The target is SepF, an archaeal cell division protein. Its binding site spans a largely hydrophobic helical surface, the adjoining strands, and loops that carry several charged side chains.

Target sequence: MQKESEKTIYLKAYPIKSYEEVKKVKDDVQAGNIVIIRFTPLVKKSLDELSKSVEELYKFVMSTGGDIARLGEDRIVITPPGIRIYREGGLKY

The binder is a nanobody (VHH) with this starting sequence: EVQLVESGGGLVQPGGSLTLSCAASGFPIILSDMAWYRQAPGKKRELVAAITMPGRTIYMDSVKGRFTISRDNAKNSVYLQMNSLRAEDTAVYYCARMQNDGTPTESWGQGTLVTVSS

Co-folded model of the target and the binder:
Amino acid sequence: MQKESEKTIYLKAYPIKSYEEVKKVKDDVQAGNIVIIRFTPLVKKSLDELSKSVEELYKFVMSTGGDIARLGEDRIVITPPGIRIYREGGLKY
Amino acid sequence: EVQLVESGGGLVQPGGSLTLSCAASGFPIILSDMAWYRQAPGKKRELVAAITMPGRTIYMDSVKGRFTISRDNAKNSVYLQMNSLRAEDTAVYYCARMQNDGTPTESWGQGTLVTVSS
């Protein structure tokens, strides 16, 4: 009987400083990993680039079935399909 | 500093409509779940509607089908379209920046009064 290979899921954390780095975020999440990005450098650089970056990540999450939420004051978490971000107030909505 | 400024309230008759606006400053709303709360005299604030970062919307049962939450990331603003208003909708309405634990931050604005009265 063949065993299925085991796959390590990584939690990756890094800053993003420009819109171009969104590709790396999407690639990491597409590979099945949880990604936490620190967006402070991008906010300071350009609100337009921030908006483009976050809108692209929203579209990516919606198309893949993953999730996205703010984590604290300066980070967001992006997850692949099958991993949902729990919201304490979800049942209160 | 985080600020939330609500506007658009007023006096309306039952069955009427209003659009509330919330201008946010000090943070980009695209990076937060945002919500509308309301507080009637003598009552606790209660959640009315929320919009998550990806754009999913959530409503309390009593407003479903009558209220619509939306946002404009370019104007850093959140809106609440209220239709088919009822007397029980009378309250001061507040917008809120939501935390991941499902609670609002403590940065409340002055709110905007909605009075539904014949």

Residues are numbered sequentially along each chain, not by an antibody scheme, and CDR1 to CDR3 are the binder's three recognition loops. All mutations are in the binder. Every structure and outcome here is computed, and nothing has been measured.

Trial 1. What does Met53Glu do? This CDR2 methionine lies against target Tyr58, Ile68, Ala69 and Arg70, and its backbone hydrogen-bonds to that tyrosine.

Result: Predicted affinity is lower than for the starting design, and no reliable binding pose emerges. Burying a charge on this mostly nonpolar patch is probably costly.

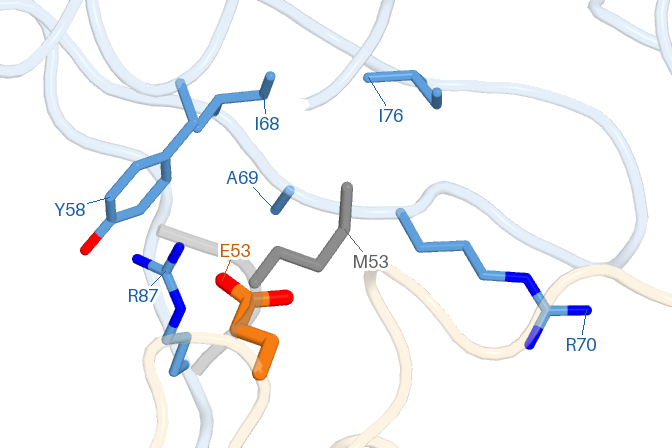
Met53Glu, with the old side chain gray, the new one orange, and target residues including Tyr58, Ile68 and Arg70 blue. Each close-up shows one of several predicted models, with close polar atoms joined by dashes; the text goes by what most predictions agree on, which may be fewer bonds.

Trial 2. How do Met53Trp, Pro54Thr and Gly102Val fare together? Next to the methionine, binder Pro54 rests on target Ile68, while the CDR3 glycine grazes target Glu88 and Gly89.

Result: The modelled interface deteriorates sharply, and the binder cannot be placed with confidence. Tryptophan may be too bulky, or losing proline may loosen CDR2, but the effects cannot be separated.

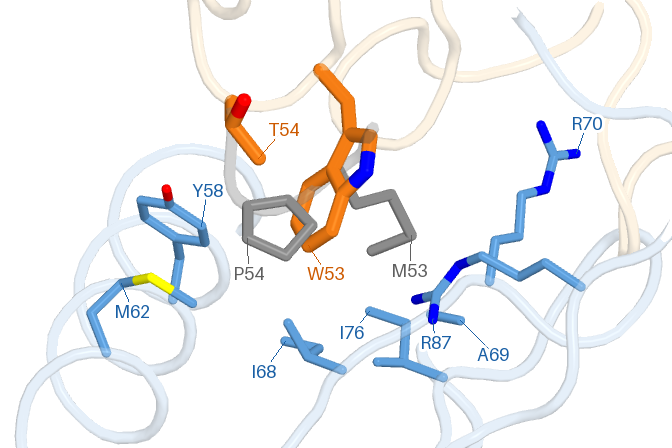
Met53Trp and Pro54Thr near target Tyr58, Met62, Ile68 and Arg70.

Trial 3. What follows from Pro28Tyr, where the CDR1 proline touches target Leu50?

Result: Predicted affinity is about the same, so the starting design stays. The tyrosine reaches target Val43 instead, and binder Ile30 loses contact with target Glu55. One nonpolar contact seems to replace another without net benefit.

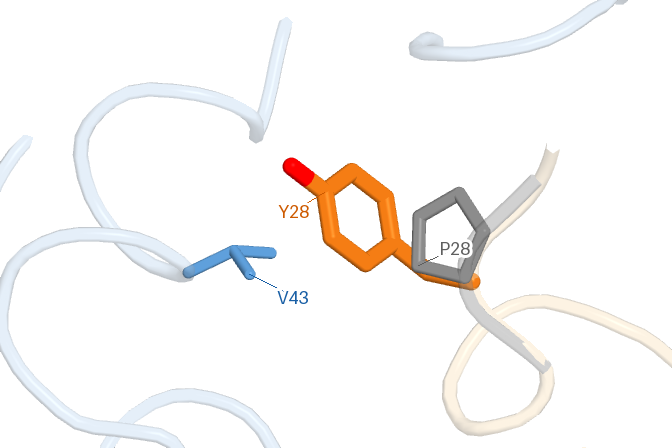
Pro28Tyr beside target Val43, with the old binder laid onto the new pose.

Trial 4. What about Ile58Leu with Arg97Asp? The CDR2 isoleucine contacts target Tyr93. The CDR3 arginine forms a salt bridge with target Glu73 but also sits near the like charge of target Arg70.

Result: The predicted effect is roughly neutral, and neither mutation is kept. The leucine meets target Leu91, while the aspartate has no steady partner. Relief from repulsion may offset the lost salt bridge, though contacts change elsewhere too.

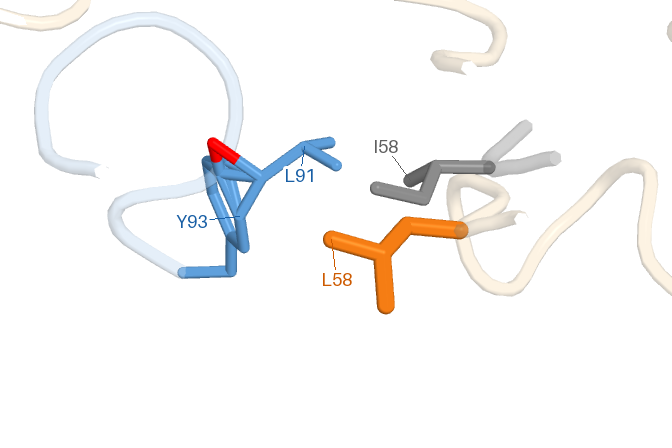
Ile58Leu with target Leu91 and Tyr93.

Trial 5. What happens with Met53Phe and Tyr59Val? The methionine occupies the patch around target Ile68, whereas binder Tyr59 makes no lasting contact.

Result: Predicted affinity hardly changes, and the starting design remains. In a shifted pose, phenylalanine lies against target Val54, Ile68, Ala69, Arg70 and Ile76, and the valine stays unengaged. Binder Ile30 loses its contacts with target Glu55 and Tyr58. The patch appears to accept a nonpolar ring, with gains balanced by losses.

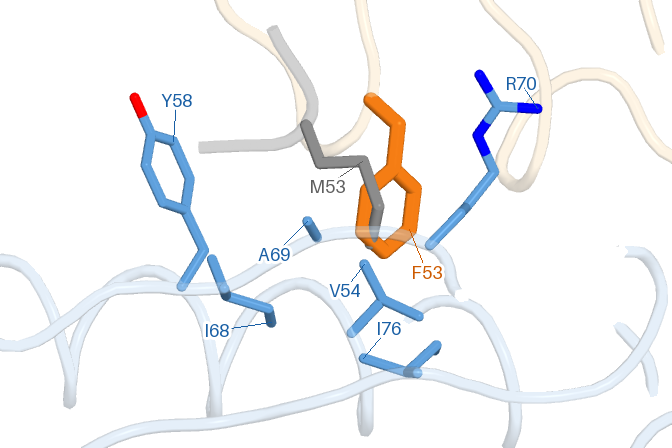
Met53Phe among target Val54, Tyr58, Ile68 and Ile76.

Trial 6. How does the design respond to Asp33Trp and Pro54Val? The CDR1 aspartate forms a salt bridge with target Arg87, and the proline touches target Ile68.

Result: The predicted effect is strongly negative, with no dependable pose. A large ring replacing a paired charge could be responsible, as could an altered CDR2 shape.

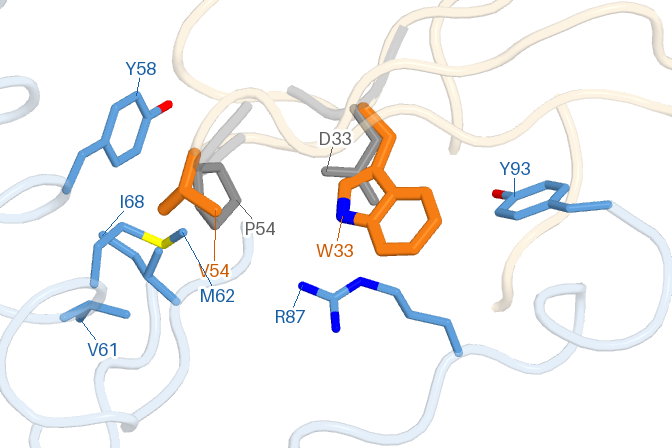
Pro54Val and Asp33Trp laid onto the earlier design's pose, near target Met62, Ile68 and Arg87.

Trial 7. What do Ile30Leu and Leu31Arg do in CDR1? Binder Ile30 lies along target Ser51, Val54, Glu55 and Tyr58, and binder Leu31 nestles against target Phe39, Leu50 and Val54. Their backbones hydrogen-bond to target Tyr58 and Arg70, respectively.

Result: Predicted affinity is much lower, and the pose becomes uncertain. A charge in the leucine's hydrophobic niche is the likelier cause, although neither mutation is tested alone.

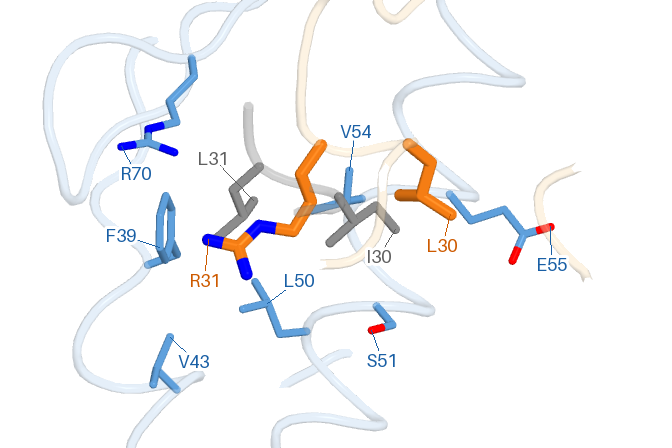
Leu31Arg and Ile30Leu with target Phe39, Leu50, Val54 and Glu55.

Trial 8. What comes of combining Pro28Tyr, Ile58Lys and Asn100Gly? The proline touches target Leu50, the isoleucine touches target Tyr93, and the CDR3 asparagine hydrogen-bonds to the backbone of target Arg70.

Result: The modelled interface improves greatly, and this becomes the best design so far. The tyrosine contacts target Leu47, the lysine lies along target Leu91 and Tyr93, and the glycine skims target Ala69, Arg70 and Ile85 through Arg87. Binder Arg56 gains a hydrogen bond to the backbone of target Gly66, while binder Ser32 and Met53 lose theirs. Glycine may let CDR3 settle more comfortably, and lysine's long chain may add packing. Pro28Tyr alone is neutral, but the credit cannot be divided further.

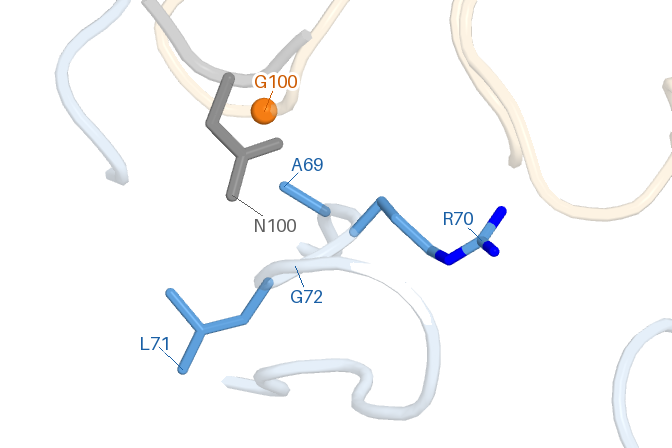
Asn100Gly beside target Ala69, Arg70, Leu71 and Gly72.

Trial 9. How do Tyr28Val, Met53Leu and Gly102Pro affect this design? The tyrosine touches target Leu47, the methionine contacts target Tyr58, Ala69, Arg70 and Ile76, and the glycine brushes target Arg87 through Gly89.

Result: Predicted affinity is far lower than for the best design so far. The pose shifts, leaving valine only grazing target Leu47 and Leu50, leucine on target Ile68 and Ala69, and proline without steady contact. Shorter side chains and a stiffer CDR3 may all contribute.

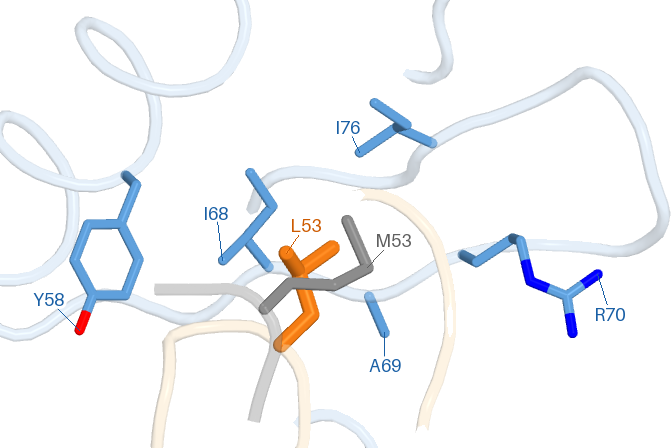
Met53Leu with target Tyr58, Ile68, Ala69 and Ile76.

Trial 10. What does Thr52Asp do at a CDR2 position with no consistent target contact?

Result: Predicted affinity is higher, and the mutation is carried forward. The aspartate just reaches target Arg87, which binder Arg56 now also approaches, and binder Met53 leaves target Arg70. A negative charge may ease the meeting of the two nearby arginines, though so light a contact is thin evidence.

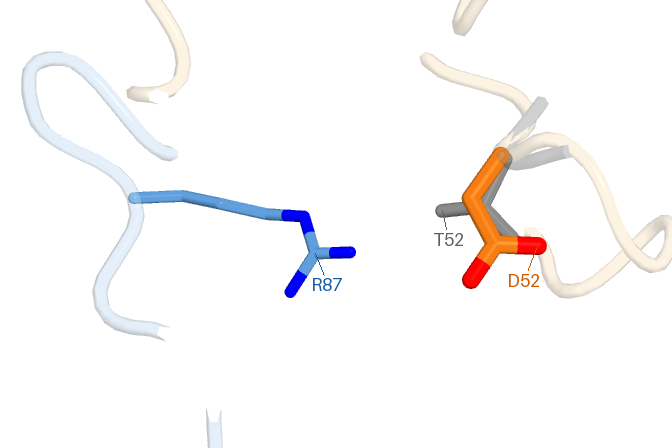
Thr52Asp and target Arg87.

Trial 11. What about Asp33Asn with Tyr59Trp? The aspartate pairs with target Arg87, and the tyrosine now lightly touches target Leu91.

Result: The modelled interface deteriorates markedly. Neither new residue holds a contact, and binder Met53 trades target Ile68 for Arg70. Removing the negative charge plausibly hurts, but the bulkier tryptophan may share the blame.

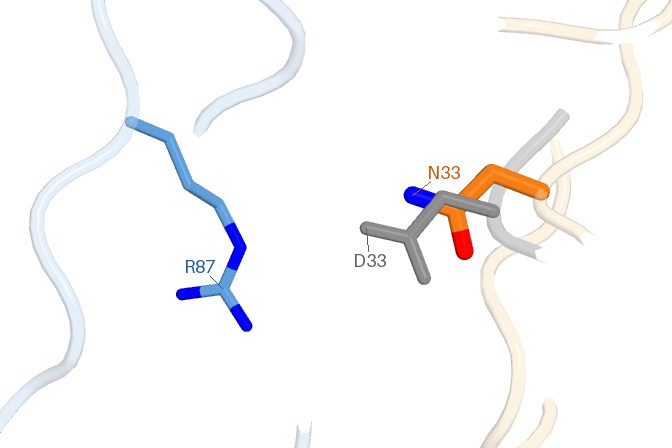
Asp33Asn and target Arg87.

Trial 12. What follows from Leu31Ile, Gly100Ala and Asp101Tyr? The leucine contacts target Phe39 and Leu50 and hydrogen-bonds through its backbone to target Arg70. The glycine skims the target's strand and loop, and the aspartate shares a backbone hydrogen bond with target Glu88.

Result: The predicted effect is large and negative. Isoleucine touches target Phe39, Arg70 and Ile76, without the leucine's hydrogen bond. Alanine bonds backbone to backbone with target Arg87, and tyrosine meets target Leu71 instead of Glu88. The new contacts apparently fail to replace the old, and no single mutation can be blamed.

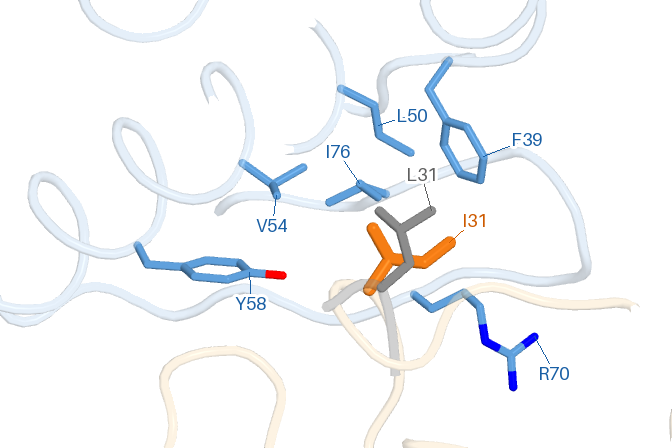
Leu31Ile among target Phe39, Leu50, Arg70 and Ile76.

Trial 13. How does Gly102Leu fare alone, where the glycine only brushes target Arg87, Glu88 and Gly89?

Result: Predicted affinity is much lower. Leucine presses against target Arg87, which loses its salt bridge to binder Asp33, and binder Met53 again trades target Ile68 for Arg70. A side chain here probably crowds the target loop, consistent with the combinations containing valine or proline.

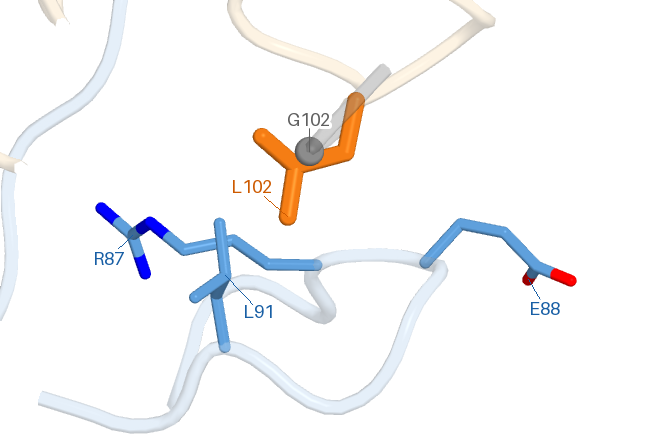
Gly102Leu near target Arg87, Glu88 and Leu91.

Trial 14. What does Asp101Ser do, given the aspartate's backbone hydrogen bond to target Glu88?

Result: The modelled interface deteriorates. Serine keeps that bond, so its own contacts do not explain the outcome. Binder Met53 once more moves from target Ile68 to Arg70, suggesting an indirect effect.

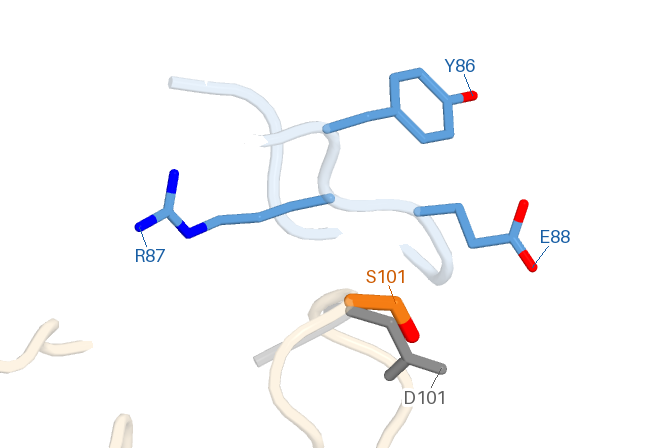
Asp101Ser beside target Tyr86, Arg87 and Glu88.

Trial 15. What happens with Leu31Trp, Met53Tyr and Gly102Arg? The leucine sits against target Phe39 and Leu50, the methionine against target Tyr58, Ile68, Ala69 and Ile76, and the glycine beside target Arg87.

Result: Predicted affinity is far lower, and no convincing pose is found. All three residues grow, so crowding is likely, and the arginine may also repel target Arg87.

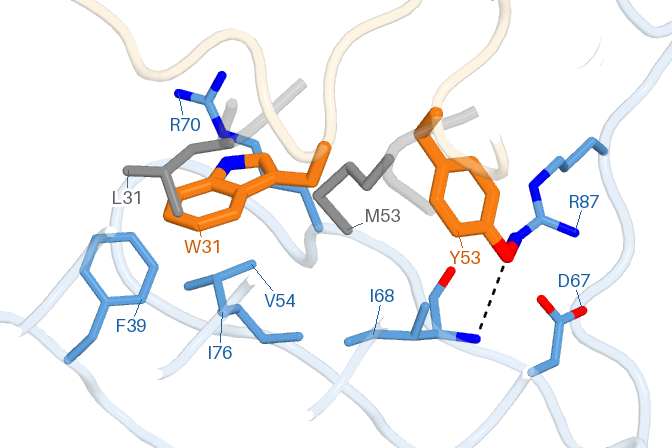
Leu31Trp and Met53Tyr with target Phe39, Val54, Ile68 and Arg70.

Trial 16. What do Tyr59Ala and Asp101Asn do together? The tyrosine grazes target Leu91, and the aspartate's backbone bonds to that of target Glu88.

Result: The predicted effect is positive, and both mutations are kept. Asparagine preserves the backbone bond, and alanine has no steady contact. Binder Leu31 gains target Val54, and binder Ala50 and Arg56 gain target Tyr93. Meanwhile, binder Leu47 leaves target Leu91, and binder Asp33 loses its salt bridge, which is therefore apparently dispensable here. The gain may come from better packing nearby. Charge removal alone is an unlikely explanation, since serine also removes it.

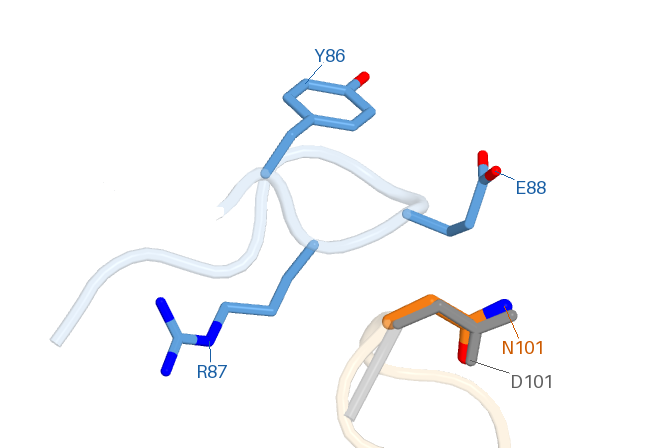
Asp101Asn beside target Tyr86, Arg87 and Glu88.

The best design overall comes from trial 16 and has far higher predicted affinity than the start. It carries Pro28Tyr, Thr52Asp, Ile58Lys, Tyr59Ala, Asn100Gly and Asp101Asn, and its interface is modelled with confidence.

Final sequence: EVQLVESGGGLVQPGGSLTLSCAASGFYIILSDMAWYRQAPGKKRELVAAIDMPGRTKAMDSVKGRFTISRDNAKNSVYLQMNSLRAEDTAVYYCARMQGNGTPTESWGQGTLVTVSS

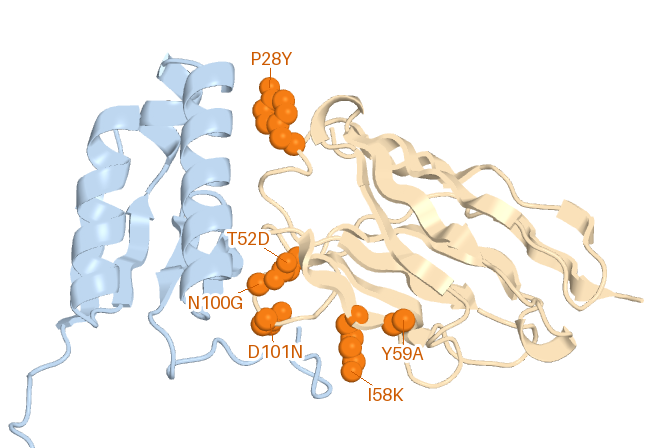
The whole final complex, with the target pale blue, the binder pale orange, and side chains that differ from the start as orange spheres.

Against this target, the predictions favor a hydrophobic core of moderately sized side chains. Binder Ile30 and Leu31 cover the helical surface around target Phe39, Leu50 and Val54, while binder Met53 and Pro54 cover target Tyr58 and Ile68. Phenylalanine appears tolerated at binder position 53. Around this core, binder Arg56 and Arg97 pair with target Asp67 and Glu73, although the latter pair seems replaceable. Aspartate is favored at binder position 52 and is the safer choice at 33, even though its salt bridge does not always form.

In the binder's CDR3, the predictions favor glycine at 100 and 102, flanking an asparagine whose backbone bonds to target Glu88. Support for binder Gly100 comes jointly with Tyr28 and Lys58, and support for Asn101 jointly with Ala59. The predictions argue against charges or very bulky rings at binder positions 31 and 53, serine at 101, and a larger residue at 102. At these positions, only glutamate at 53, serine at 101 and leucine at 102 are tested alone, so the other cautions are less certain.